The target was the crossover junction endodeoxyribonuclease RuvC from the Parcubacteria group.

Target sequence: MKVLGIDPGIERLGWALVESGQKKFRYIDSGTKKTLKSEPIEKRLLDINNFLEGLIKKEKPDVLSIEKVFFSKNVKTALIIGEVRGVALMLSSKYNLKLLEFGPAEIKLAIAGYGGADKKSVHNMLKLTVSLPDKKFLDDETDAIAIACCGVIHSGALQMR

Starting minibinder sequence: DIERRFRELLKKRGKPLTKKEIEEVGKLMAEFFGQPSSDEFVKELERGAKKDFEAPFNLMRRVLALAQ

Every binding outcome here came from scoring the interface of a predicted structure, so neither structures nor outcomes were measured.

The first mutant was E44N+L66Y. Binder E44, on helix 3, had hydrogen-bonded to target N124 and lain against M125, while binder L66, on helix 4, had rested on target F25. The mutant scored below the starting design, which remained the incumbent. N44 kept only the contact with target M125, and Y66 reached target K23 as well as F25. The shorter side chain at 44 may have given up more than the new ring added.

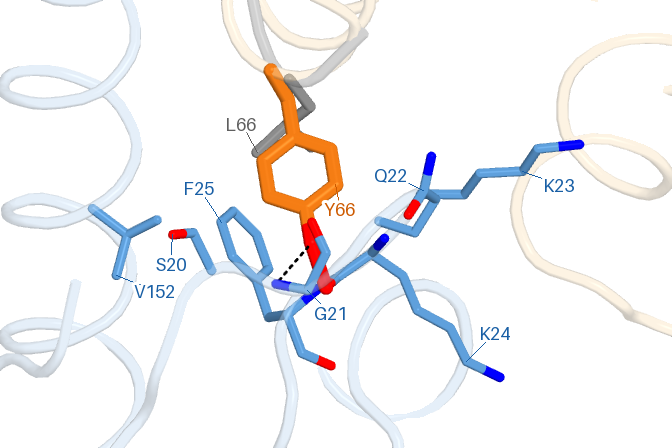
L66Y near target K23, K24 and F25, with the old side chain gray, the new one orange and target residues blue. Each close-up shows one of several predicted models, with close polar atoms joined by dashes; the text follows the consensus of the predictions, so the two can differ.

Q35W+E44T+N58S changed E44 along with loop residue Q35 and helix 4 residue N58, which had hydrogen-bonded to the backbones of target L128 and G113, respectively. The predicted loss was large. The binder could not be placed reliably, so its new contacts were unknown. Disturbing these hydrogen bonds together plausibly removed much of what oriented it.

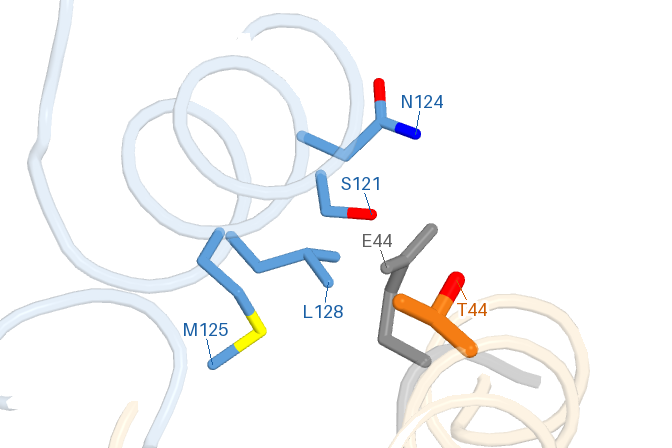
E44T, overlaid on the earlier design's pose, beside target S121, N124, M125 and L128.

Q35I+L66D replaced the binder glutamine that met target L128 and the leucine on target F25. Predicted affinity was lower than the incumbent's. I35 still touched target L128 but could not hydrogen-bond to its backbone, and D66 hardly reached target F25. A carboxylate is a poor partner for an aromatic face, and a new bond from binder R62 to the backbone of target A110 apparently did not compensate.

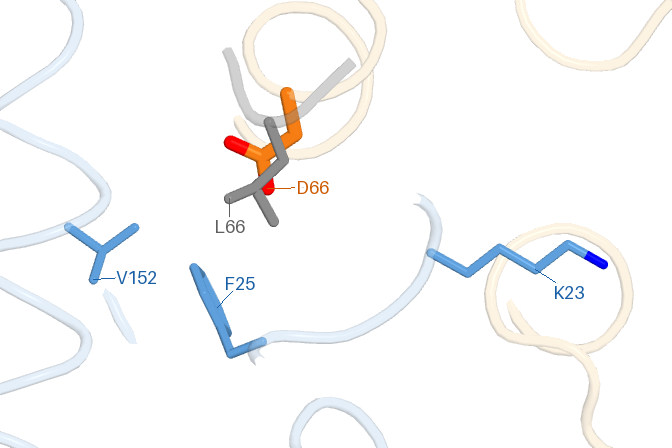
L66D with target K23, F25 and V152.

In F33H+R61Q+R62L, the old F33 on helix 2 had leaned on target T129. On helix 4, R62 had touched target I153, and binder R61 had no consistent partner. The mutant scored about level with the incumbent and was not kept. H33 and L62 preserved their predecessors' contacts, suggesting that another ring could serve at 33 and that 62 did not require a positive charge.

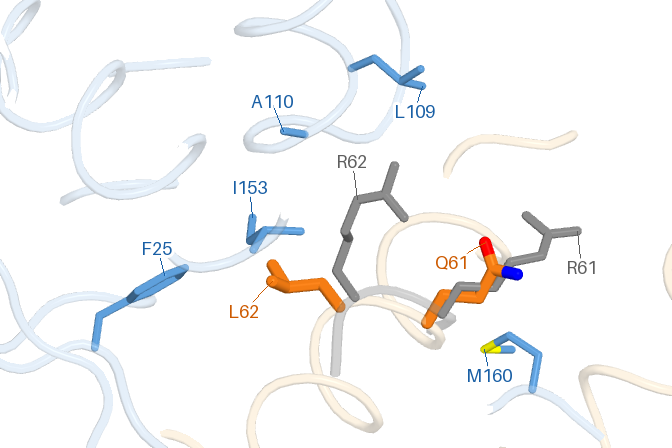
R62L and R61Q with target L109, A110, I153 and M160.

F33Q+R47Y altered the ring against target T129 and a helix 3 arginine that had only grazed target Y114 and S121. The predicted effect was negative. Both new side chains made only faint contacts, and binder Q35 lost its hold on target L128, although binder R62 and L66 found extra partners. The ring at 33 may have helped seat the neighboring loop.

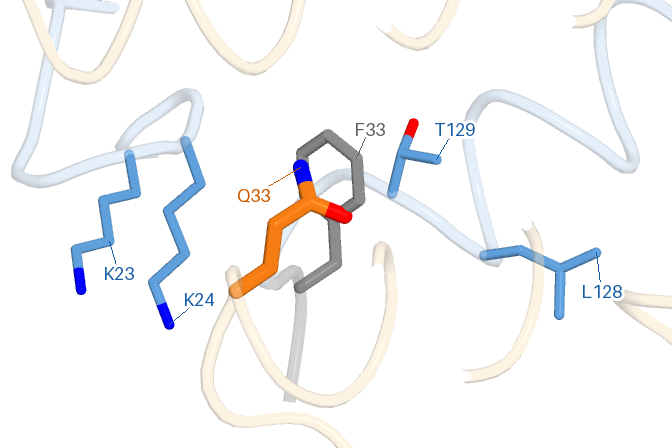
F33Q among target K23, K24, L128 and T129.

Next came D52Y+A55K+A65S. Loop residue D52 had touched target Y114; on helix 4, A55 had sat against target G113 and Y114, and binder A65 had brushed target A157. This mutant was predicted to bind far worse. Y52 retained its partner, S65 stayed peripheral, and K55 hydrogen-bonded to target S121. However, binder positions 51 and 55 left target Y114, and binder F41 left target M125. Lysine was perhaps too long for a site where the helix ran close to the target.

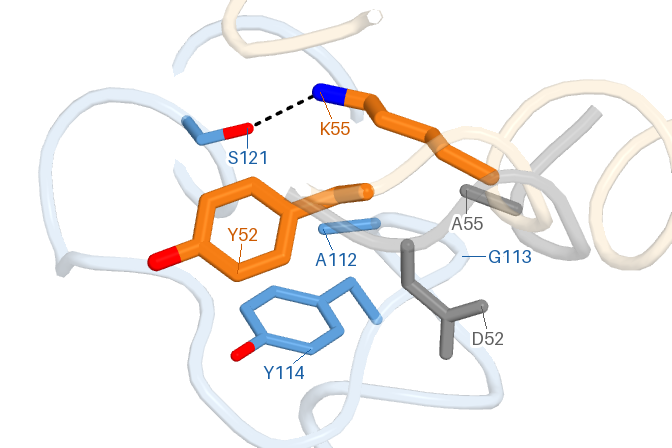
A55K and D52Y beside target A112, G113, Y114 and S121.

F33L+F41I+E44P revisited positions 33 and 44 and added F41, whose ring on helix 3 had spanned target M125, L128 and T129. It scored far below the incumbent. No dependable binding arrangement emerged. Proline could have distorted helix 3, and replacing both rings could have thinned the hydrophobic interface, but these effects could not be separated.

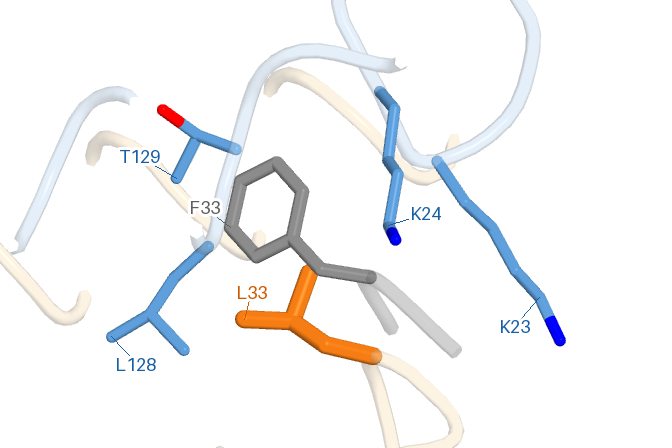
F33L with target K23, K24, L128 and T129.

F33K+R62Y exchanged the binder residues that had met target T129 and I153. A large predicted loss followed. K33 hydrogen-bonded to the backbone of target T129, while Y62 bonded to the same threonine and spread over target I111, M125 and I153. Binder Q35 no longer nestled against target L128. The otherwise richer contacts did not explain the result, though placing a charge where phenylalanine had been might have been costly.

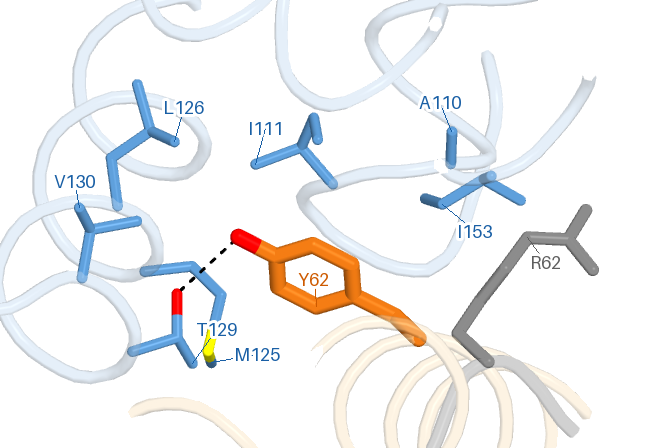
R62Y among target I111, M125, T129 and I153.

Before F32D+K51W, binder F32 on helix 2 had lain along target K23 and made a backbone hydrogen bond to K24, and binder K51 on helix 3 had touched target Y114. Predicted affinity came out lower. D32 formed a salt bridge with target K23 in place of those interactions. W51 kept its partner, but binder D52 lost target Y114 and binder F41 lost target M125. The charge pair may have been a poor trade for the lost packing.

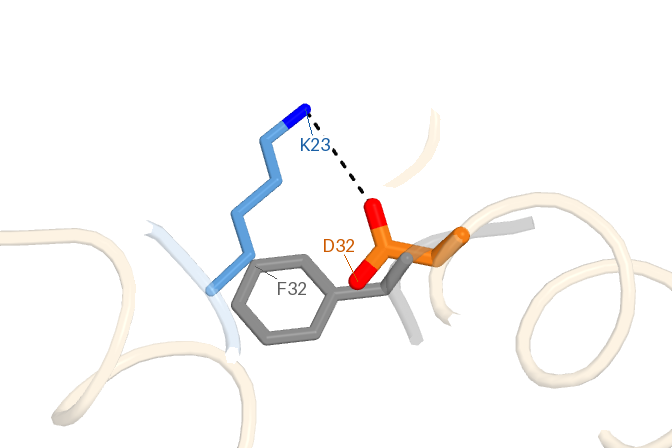
F32D next to target K23.

R47L+A55V changed the arginine loosely near target Y114 and S121 and the alanine against target G113 and Y114. The mutant scored below the incumbent. L47 had no lasting target contact, V55 kept alanine's partners, and binder Q68 gained target M160. The contacts offered no clear cause; losing the charge at 47 and crowding the site at 55 were both possibilities.

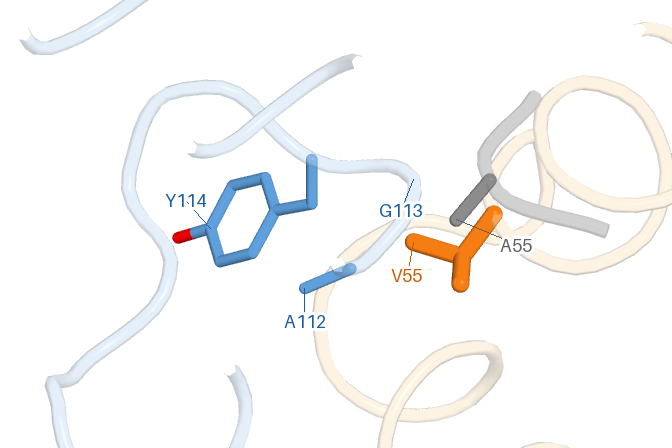
A55V beside target A112, G113 and Y114.

F41H+L66F replaced the ring across target M125, L128 and T129 and the leucine on target F25. The result was a predicted loss. H41 retained only target L128, whereas F66 extended over target K23, K24, F25 and V152, and binder R62 bonded to the backbones of target A110 and I111. These additions probably could not offset a smaller, more polar ring on the hydrophobic patch.

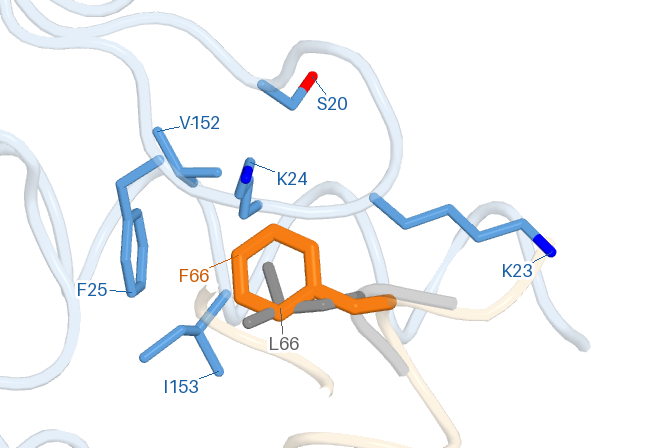
L66F among target K23, K24, F25 and V152.

F33Y+E40D+L66I involved the side chains on target T129 and F25, plus binder E40 on helix 3, which had touched target L128. Predicted affinity was essentially unchanged, and the incumbent stayed. Each new residue kept the old partner, and I66 added target K23. These conservative mutations seemed to preserve the chemistry of each site.

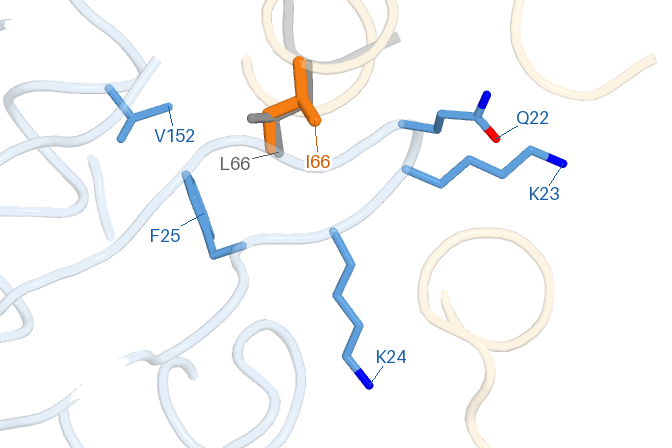
L66I with target K23, K24, F25 and V152.

F33Y+R62S combined the same tyrosine, at the position facing target T129, with a serine where arginine had touched target I153. The predicted effect was positive, and this mutant became the incumbent. Y33 contacted target K24 and T129. S62 still met target I153 and hydrogen-bonded to the backbone of A110. Binder Q68 gained target M160, while binder F32 drew back from target K23. A small hydroxyl side chain may have suited position 62, although neither mutation was tested alone.

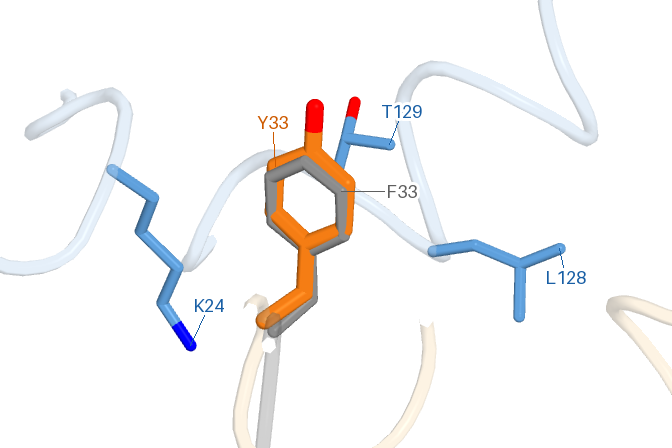
F33Y beside target K24, L128 and T129.

L59Y+Q68R was built on that new incumbent. Binder L59 on helix 4 had covered target A112, G113 and M125, and the binder's terminal Q68 had touched target M160. The mutant was predicted to bind worse. Y59 kept leucine's partners and added a bond to the backbone of target A112, while R68 left target M160 and merely skimmed A157. Either the lost terminal contact or the bulk at 59 could have been responsible.

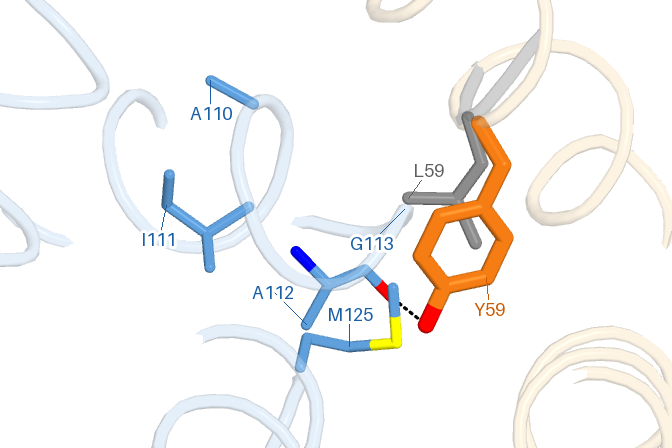
L59Y among target A112, G113 and M125.

In Y33A+E40Y+Q68N, the outgoing tyrosine had touched target K24 and T129, the glutamate target L128, and the glutamine target M160. Predicted affinity was much lower. Y40 and N68 held the same partners, but A33 scarcely reached the target. Binder R47 bonded to target S121 while approaching the like charge of target K120. Loss of the ring was a likely contributor, as every mutant without one at 33 had fared poorly.

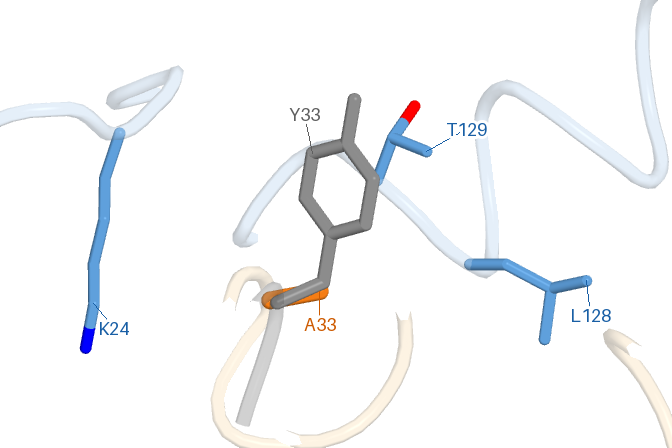
Y33A with target K24, L128 and T129.

G48W+D52L changed residues facing target Y114: binder G48 on helix 3 had made glancing contact, and binder D52 had rested against it. The mutant scored far below the incumbent. Its placement on the target was too uncertain for contacts to be read. There may simply have been no room for tryptophan in glycine's space.

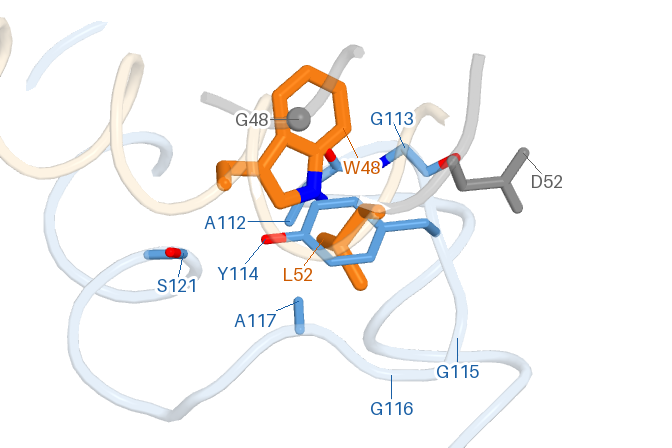
G48W and D52L, overlaid on the earlier design's pose, near target G113, Y114 and S121.

F32Y+R47K+E54Q altered residues with only marginal contacts: F32 with target K23, R47 with target S121 and N124, and helix 4 residue E54 with target G113. It brought a predicted gain, and all three mutations passed into the incumbent. Y32 lay along target K23 and bonded to its backbone, with a backbone hydrogen bond to K24 as well. K47 formed a salt bridge with target D118 and a hydrogen bond to S121, while binder Q54 remained marginal. Binder E3 paired with target K23 and binder E44 bonded to target S121, though binder D52 lost target Y114. The added polar interactions around 32 and 47 were the likeliest explanation.

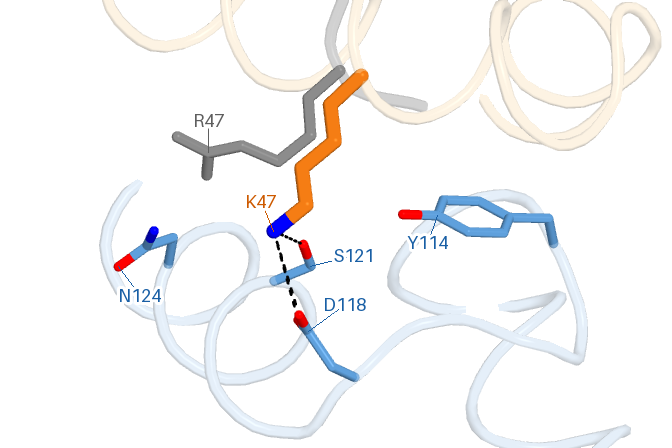
R47K near target Y114, D118, S121 and N124.

Y33F+K47R restored the starting residues where Y33 had touched target T129 and binder K47 had engaged target D118 and S121. The predicted effect was roughly neutral, so the incumbent was retained. F33 kept its contact. R47 still bonded to target S121 but lacked the salt bridge; binder E44 lost target S121, and binder Y32 gained packing against target K24. Neither the hydroxyl at 33 nor that salt bridge therefore appeared essential, although opposing effects could have cancelled.

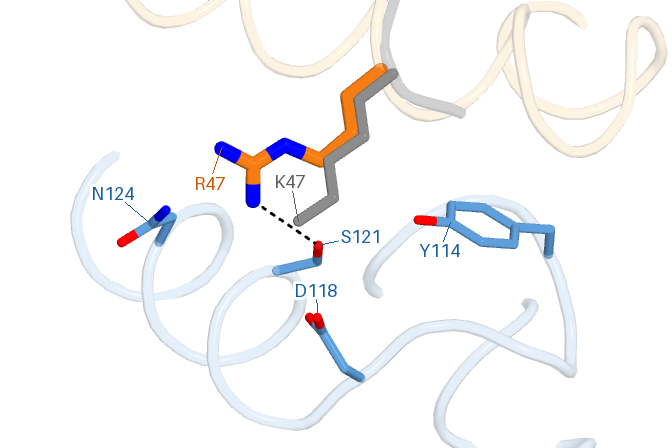
K47R near target Y114, D118, S121 and N124.

The best design overall carried F32Y+F33Y+R47K+E54Q+R62S. It was predicted to bind better than the start, with a confidently modelled interface.

Final sequence: DIERRFRELLKKRGKPLTKKEIEEVGKLMAEYYGQPSSDEFVKELEKGAKKDFQAPFNLMRSVLALAQ

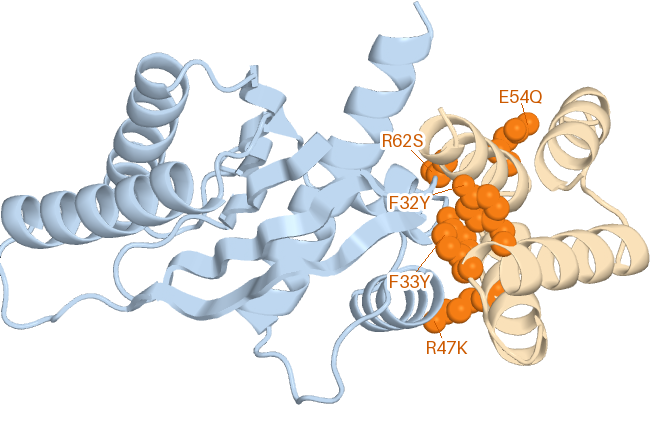
The whole final complex, with the target pale blue, the binder pale orange and side chains differing from the start as orange spheres.

Because mutations always came in groups, the preferences at single positions remained inferences. The predictions favored a hydrophobic center, with binder F41 and L59 covering target M125, L128, T129 and A112, and a ring at binder position 33 against target T129. Around it they favored hydrogen bonds from binder Q35, N58 and S62 to the target backbone, and a glutamate at 44 long enough to reach target N124. At the edges, they favored an aromatic residue at binder position 32 along target K23, lysine or arginine at 47 near target D118 and S121, and leucine or isoleucine at 66 on target F25.

The predictions disfavored designs that removed the ring at binder position 33, replaced F41, Q35 or E44, or enlarged G48 or A55 beside the target's Y114 loop. Aromatic residues at binder positions 59, 62 and 66 added contacts yet appeared only in predicted losses, so a close fit with well-placed polar groups seemed to suit this target better than extra bulk.